The target is a bacterial HicB-like antitoxin of toxin-antitoxin system domain-containing protein.

Target sequence: MRTIVIVIERAGKNYSAYAPELPGCIATGSTAAEAEANMRKAVELHLEGMAEDGILTDKTSEVMIRRINVAAR

Starting minibinder sequence: MKKNKKKFKIIMAVFDKRTGKLIIQTNGGTYEENLSKSEIENAKKNQKAMAKLGAEYYEKIEKIDDEETFLDHLDAFIKAIKKLLRQ

Backbone model:
């Protein structure tokens, strides 16, 4: 089981998401939940090219997405 | 007044490390931009800033209802990301 930490931040009236461990994976949404859902898809796409043997029986079962909500400073 | 009801959104931007491409998914299509090795390397240092650019362009683009203006803004977004990654 692998946990990927994501950060979701409010940006204006929308939300942005990124993962410190995965350079170049970003997502956006009109709500934090939407941004997280889009970010999960982005992480899964990114990791699909990195899968060592390509036999992820369930992408969500091998990768846990843990979000951290941070209020804008 | 019966124009297309398209509302444009940037959904996500993802590096495909195998091809070296930035893939941008929108509700108006999927777009790809080639990145240099140095741009990819700099992504680790700039991913928070890239996410902020994504949110800025998401806000700008959601107000757009014509494809030409959307594509102009998408091109500007890609250029802003590359500028950020070349620091």
């Amino acid at each position: 089981m692998r946990t990927i930490v994501i950060v979701i931040e409010r940006a204006g009236k929308n939300y942005s998401a990124y993962a410190p461990e995965l350079p170049g994976c970003i997502a956006t949404g009109s709500t934090a939940a939407e941004a997280e859902a889009n970010m999960r898809k982005a992480v899964e796409l990114h990791l699909e090219g990195m899968a060592e043997d390509g036999i992820l029986t369930d992408k969500t079962s091998e990768v846990m997405i843990r979000r951290i909500n941070v209020a804008a400073r | 007044m019966k124009k297309n009801k398209k509302k444009f959104k940037i959904i996500m931007a993802v590096f495909d490390k195998r091809t070296g491409k930035l893939i941008i998914q929108t509700n108006g299509g999927t777009y790809e931009e080639n990145l240099s090795k140095s741009e990819i390397e700099n992504a680790k240092k700039n991913q928070k800033a890239m996410a902020k650019l994504g949110a800025e362009y998401y806000e700008k683009i959601e107000k757009i209802d014509d494809e030409e203006t959307f594509l102009d803004h998408l091109d500007a977004f890609i250029k802003a990301i590359k500028k950020l990654l070349r620091q």

All structures and binding effects described here are computed; none come from measurements.

Should we expect Q47S+A51L to boost binding?

Prediction: No, expect a decline. In the starting binder's first helix, Gln47 hydrogen-bonds to the backbone of target Ala19 and Pro20, while Ala51 rests against target Tyr18 and Ile26. Serine may be too short or leucine too bulky, but the variant cannot be placed reliably, so the cause stays open.

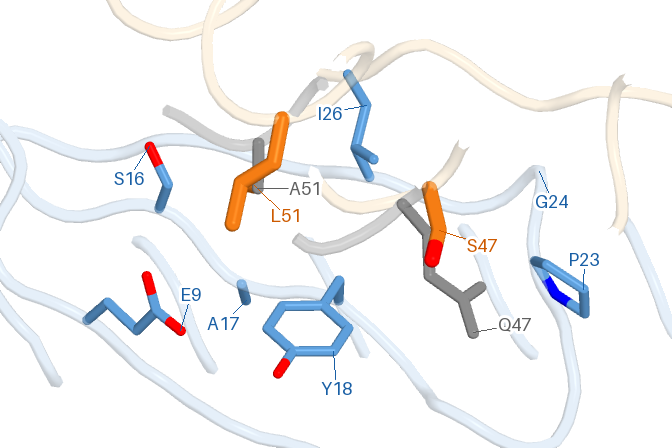
Q47S+A51L near target Tyr18 and Ile26, with old side chains gray, new ones orange and target residues blue. Each close-up shows one of several predicted models, with close polar atoms joined by dashes; the description keeps to bonds found in a majority of the models.

If A13L+V14I+A51S were built, would it beat the starting design?

Prediction: Probably not; it would fall short. On the binder's first strand, Ala13 pairs backbones with target Ile26, and Val14 touches target Ala42, Leu45 and His46. The variant's placement is uncertain, and no single substitution can be blamed.

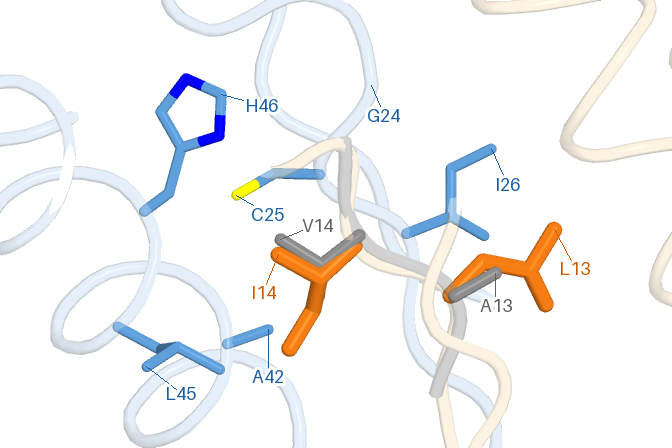
V14I and A13L near target Ile26, Ala42, Leu45 and His46.

Does M12Y+G54L retain, exceed or fall short of the starting design's binding?

Prediction: It exceeds it. On the strand, Tyr12 keeps methionine's contacts with target Ala27, Lys41 and Ala42 and adds Leu45. In the helix, Gly54 only grazes the target, whereas leucine lies against Ile26, Ala27 and Thr28. Either larger side chain may help by burying more surface. This variant becomes the current lead.

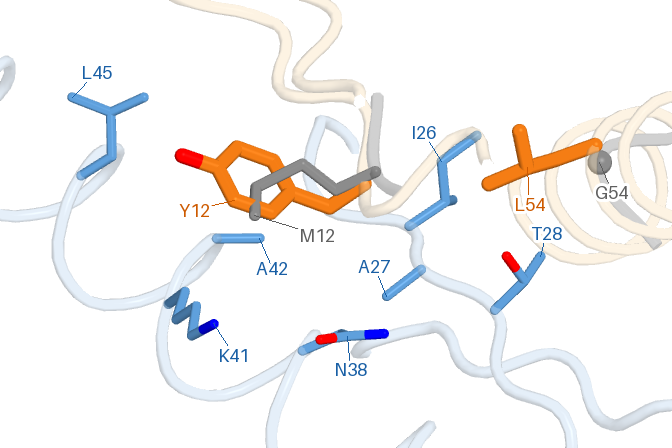
M12Y+G54L near target Ile26, Ala27, Thr28, Lys41 and Leu45.

Is it correct to say that A13R outperforms the current lead?

Prediction: No; it underperforms badly. Binder Ala13 sits against target Ile26, where the strands pair. The arginine variant has no dependable modelled position, but this lone substitution suggests that a long, charged side chain suits the spot poorly.

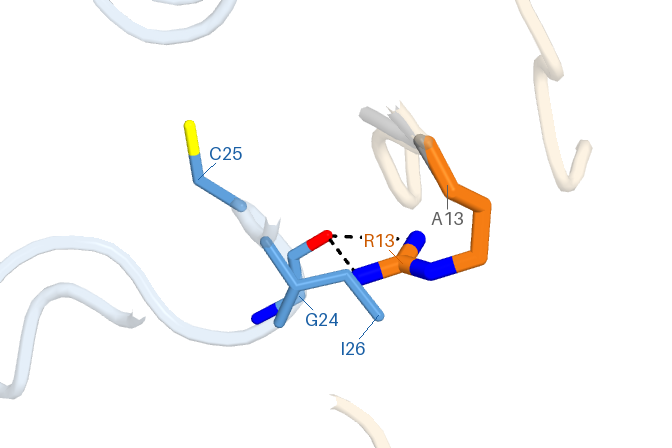
A13R near target Gly24, Cys25 and Ile26.

Can V14A+E59Q out-bind the current lead?

Prediction: No, it ties, and the lead stays. Binder Ala14 keeps valine's contacts with target Ala42 and Leu45 but loses His46. Position 59 only skims target Lys13 and Asn14, before and after. Contacts gained elsewhere may offset the smaller side chain.

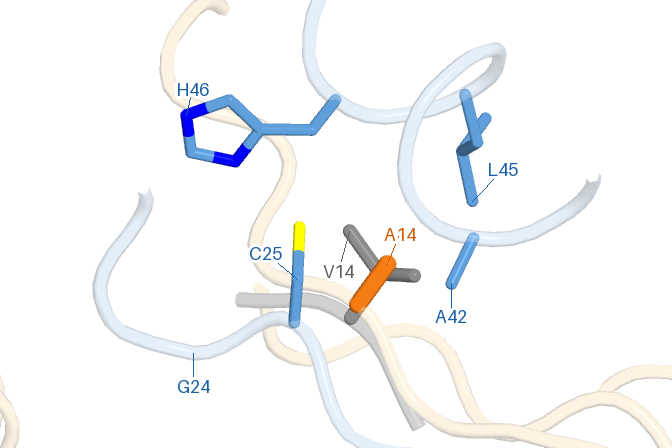
V14A near target Ala42, Leu45 and His46.

Could I23V+Q47L give the binder a tighter hold?

Prediction: No, a looser hold. Ile23, on the binder's second strand, touches target Leu45, and Gln47 meets target Tyr18, Pro20 and Pro23. Valine shortens the first side chain and leucine removes the second's amide, but the modelled complex is too uncertain to show which matters.

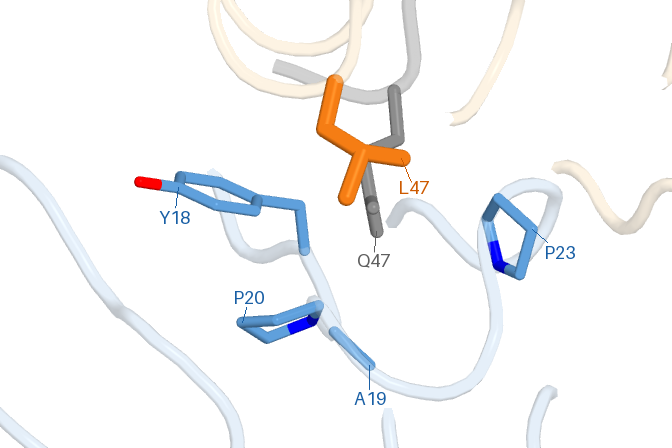
Q47L near target Tyr18, Pro20 and Pro23.

Should we expect K9Y to improve binding?

Prediction: No, a decline is likely. Lys9, in a binder loop, forms a salt bridge with target Glu34. The variant cannot be positioned with confidence, but tyrosine lacks the positive charge, which plausibly explains the loss.

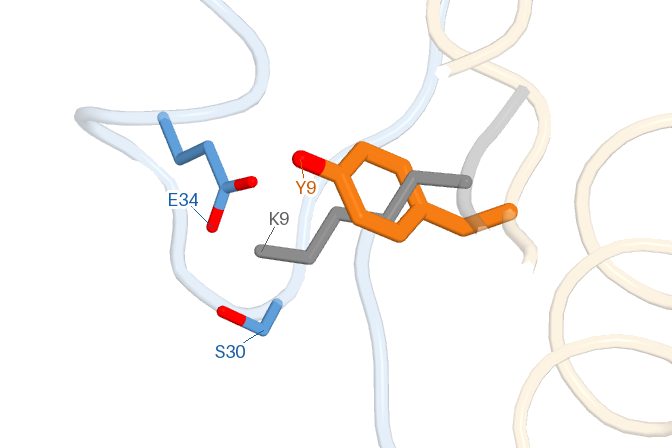
K9Y near target Ser30 and Glu34.

Assuming Y58D were built, would it beat the current lead?

Prediction: Most likely, yes. In the binder's helix, Tyr58 lies against target Asn14, Thr28 and Gly29. Aspartate keeps Thr28 and hydrogen-bonds to Asn14, while binder Ala55 gains contact with target Ser16. A small polar residue seems to suit this polar patch. Y58D is carried forward.

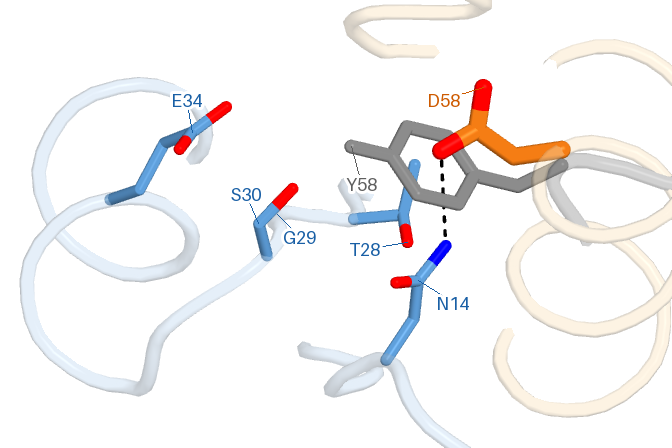
Y58D near target Asn14, Thr28 and Gly29.

Does Y12V+V14N+K52N match, exceed or trail the current lead in binding?

Prediction: It trails far behind. Of tyrosine's target contacts, binder Val12 keeps only Ala42. Binder Asn14 touches target Cys25 instead of Ala42, Leu45 and His46. A new hydrogen bond from binder Asn52 to target Ser16 apparently cannot repay the lost packing.

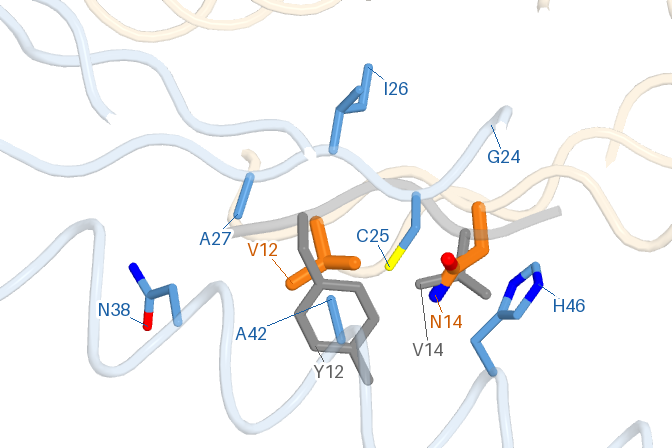
V14N and Y12V near target Cys25, Ala27, Ala42 and His46.

Is it fair to say that K48R+D58N outperforms the current lead?

Prediction: Yes, it does. In the binder's helix, Arg48 preserves lysine's salt bridge with target Glu9 and contact with Tyr18. Asn58 stays against target Thr28 but gives up the hydrogen bond to target Asn14, which now bonds to the backbone of binder Ala55. These contacts do not clearly explain the gain. Both substitutions join the lead.

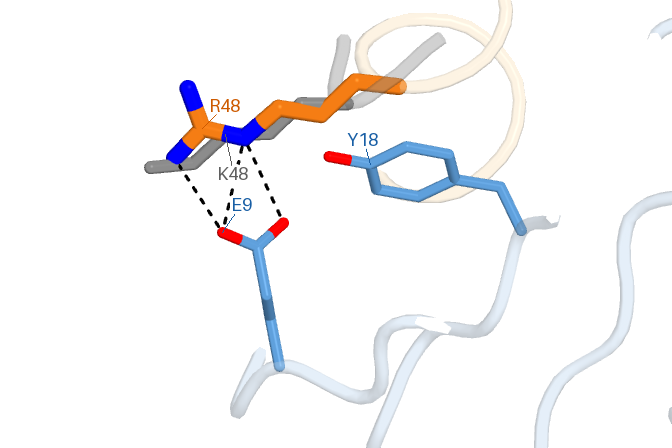
K48R near target Glu9 and Tyr18.

Can I11Q+E56K out-bind the current lead?

Prediction: No, they come out even, so neither substitution is kept. Like isoleucine, binder Gln11 pairs backbones with target Thr28 and touches Asn38; backbone pairing needs no particular side chain. Binder position 56 has no lasting target contact with either charge.

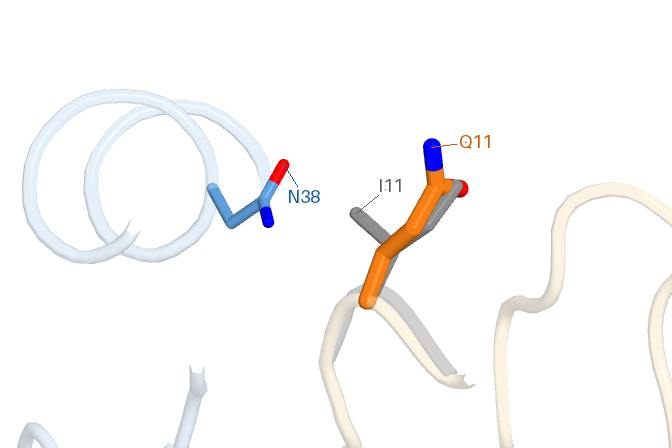
I11Q near target Asn38.

Could R18H+Q47L+L54H tighten the binder's hold?

Prediction: No, the hold loosens. Arg18, in a binder loop, forms a salt bridge with target Asp53, whereas histidine merely brushes Gly49. Binder Leu47 adds target Pro20 and Gly24 to its Tyr18 contact, and His54 keeps leucine's partners but is more polar. The lost bridge is one plausible cause, though every variant replacing Gln47 has also done worse.

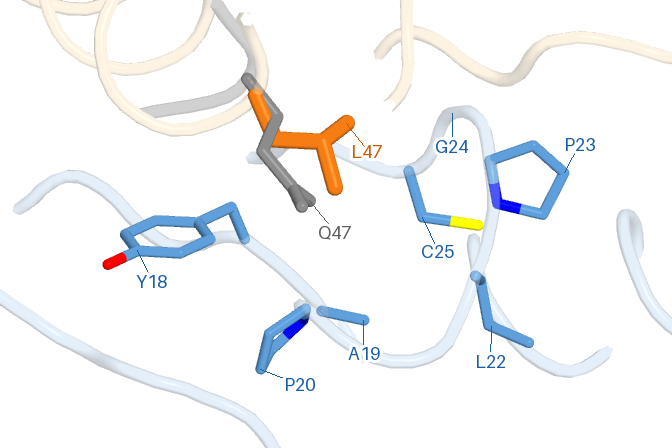
Q47L near target Tyr18, Pro20 and Gly24.

Should we expect R86N to boost binding?

Prediction: No, expect no change, and the lead stands. Position 86, in the binder's second helix, makes no sustained target contact as arginine or asparagine, so its charge probably matters little.

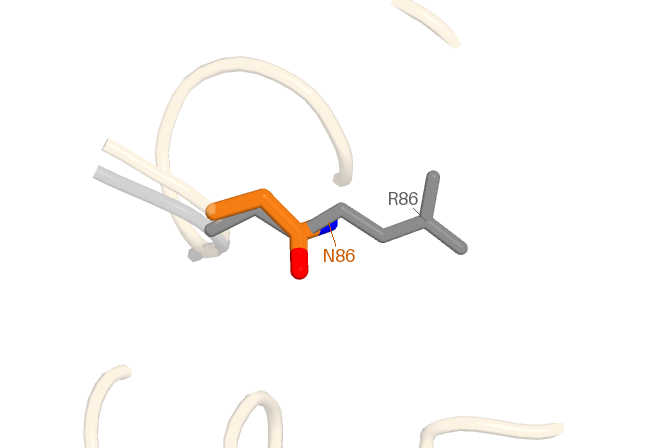
R86N, with no target residue close enough to be drawn.

If I11Q+V14I+I40L were built, would it beat the current lead?

Prediction: Most likely, yes. Binder Ile14 reaches target Leu45 as well as Ala42 and His46, restoring a contact that valine has lost in the lead. Gln11 keeps isoleucine's contacts, and position 40 stays off the interface. Since I11Q appeared in a tie, fuller packing at 14 is a reasonable guess, although V14I is never tested alone and also appeared in a weaker variant. All three are carried forward.

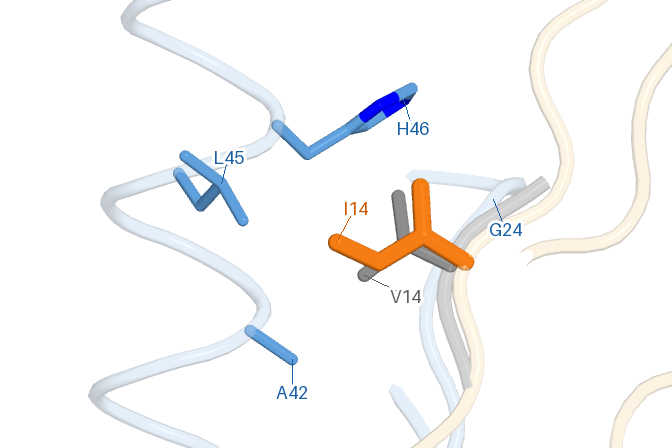
V14I near target Ala42, Leu45 and His46.

Does A13R+E62Q retain, exceed or fall short of the current lead's binding?

Prediction: It falls far short. Binder Arg13 keeps the pairing with target Ile26 and even adds a hydrogen bond to the Gly24 backbone, while position 62 remains marginal to target Asn14 and Ser30. Those contacts do not explain the drop, but A13R alone also fared badly, perhaps through crowding or the cost of burying charge.

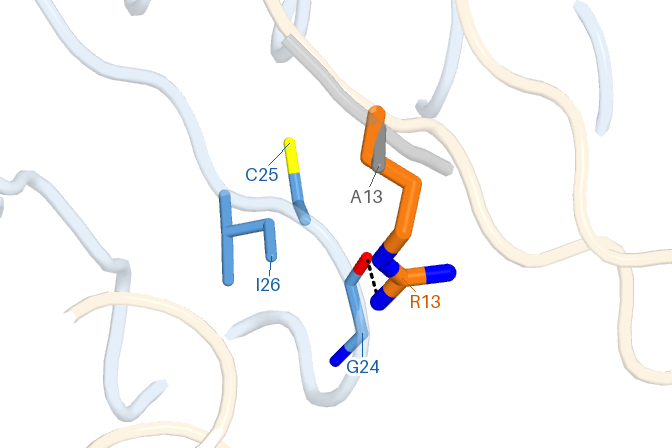
A13R beside target Gly24, Cys25 and Ile26.

Is it correct that F15Q+R48F outperforms the current lead?

Prediction: No; it underperforms. Binder Gln15 keeps phenylalanine's backbone pairing and contact with target Gly24, though without the ring. Binder Phe48 still touches target Glu9 and Tyr18 but cannot form arginine's salt bridge. Either loss could contribute.

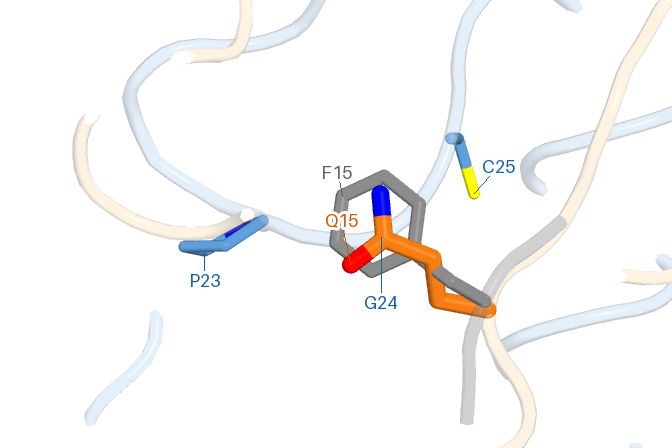
F15Q near target Pro23, Gly24 and Cys25.

Can Y12V+F15L out-bind the current lead?

Prediction: No, it falls well behind. Binder Val12 keeps target Ala27, Asn38 and Ala42 but cannot reach Lys41, while Leu15 retains phenylalanine's contacts with target Gly24. Both Y12V variants drop sharply, suggesting that position 12 needs bulk, though neither isolates it.

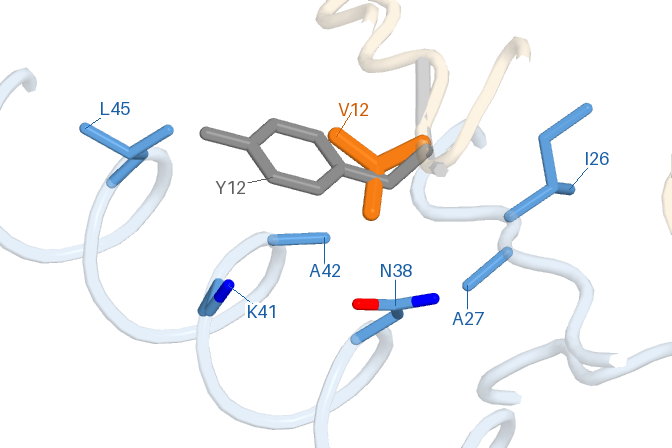
Y12V near target Ala27, Asn38, Lys41 and Ala42.

The best design overall carries I11Q+M12Y+V14I+I40L+K48R+G54L+Y58N. Its modelled interface is confident, and it is predicted to bind far better than the starting design.

Final sequence: MKKNKKKFKIQYAIFDKRTGKLIIQTNGGTYEENLSKSELENAKKNQRAMAKLLAEYNEKIEKIDDEETFLDHLDAFIKAIKKLLRQ

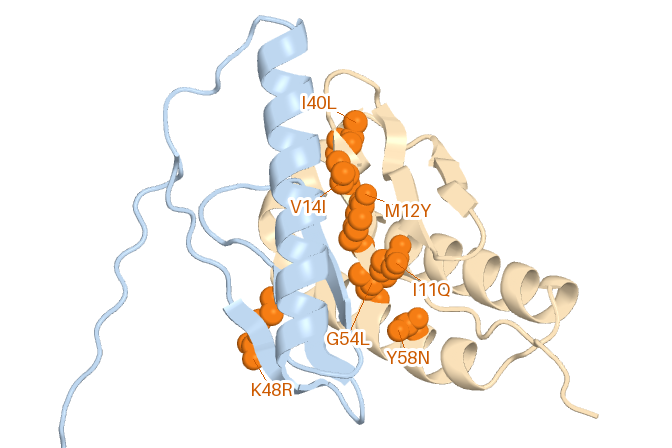
The final complex, with the target pale blue, the binder pale orange and side chains that differ from the start as orange spheres.

What does this target want from a binder? The predictions favor a strand whose positions 11, 13 and 15 pair backbones with target Thr28, Ile26 and Gly24. Position 11 tolerates isoleucine or glutamine, 13 does best as a small alanine, and 15 is safest as phenylalanine. Between them, a large tyrosine at 12 and a nonpolar residue such as isoleucine at 14 cover the target helix around Ala42.

Along the binder's helix, the predictions favor Gln47 by target Tyr18, Ala51 and Leu54 over target Ile26, and a small polar residue at 58 by target Thr28. They also favor positive charges at binder positions 9, 18 and 48, facing target Glu34, Asp53 and Glu9. They argue against arginine at 13, valine at 12, asparagine at 14 and removing those salt bridges, with the evidence clearest for A13R and K9Y, each tested alone.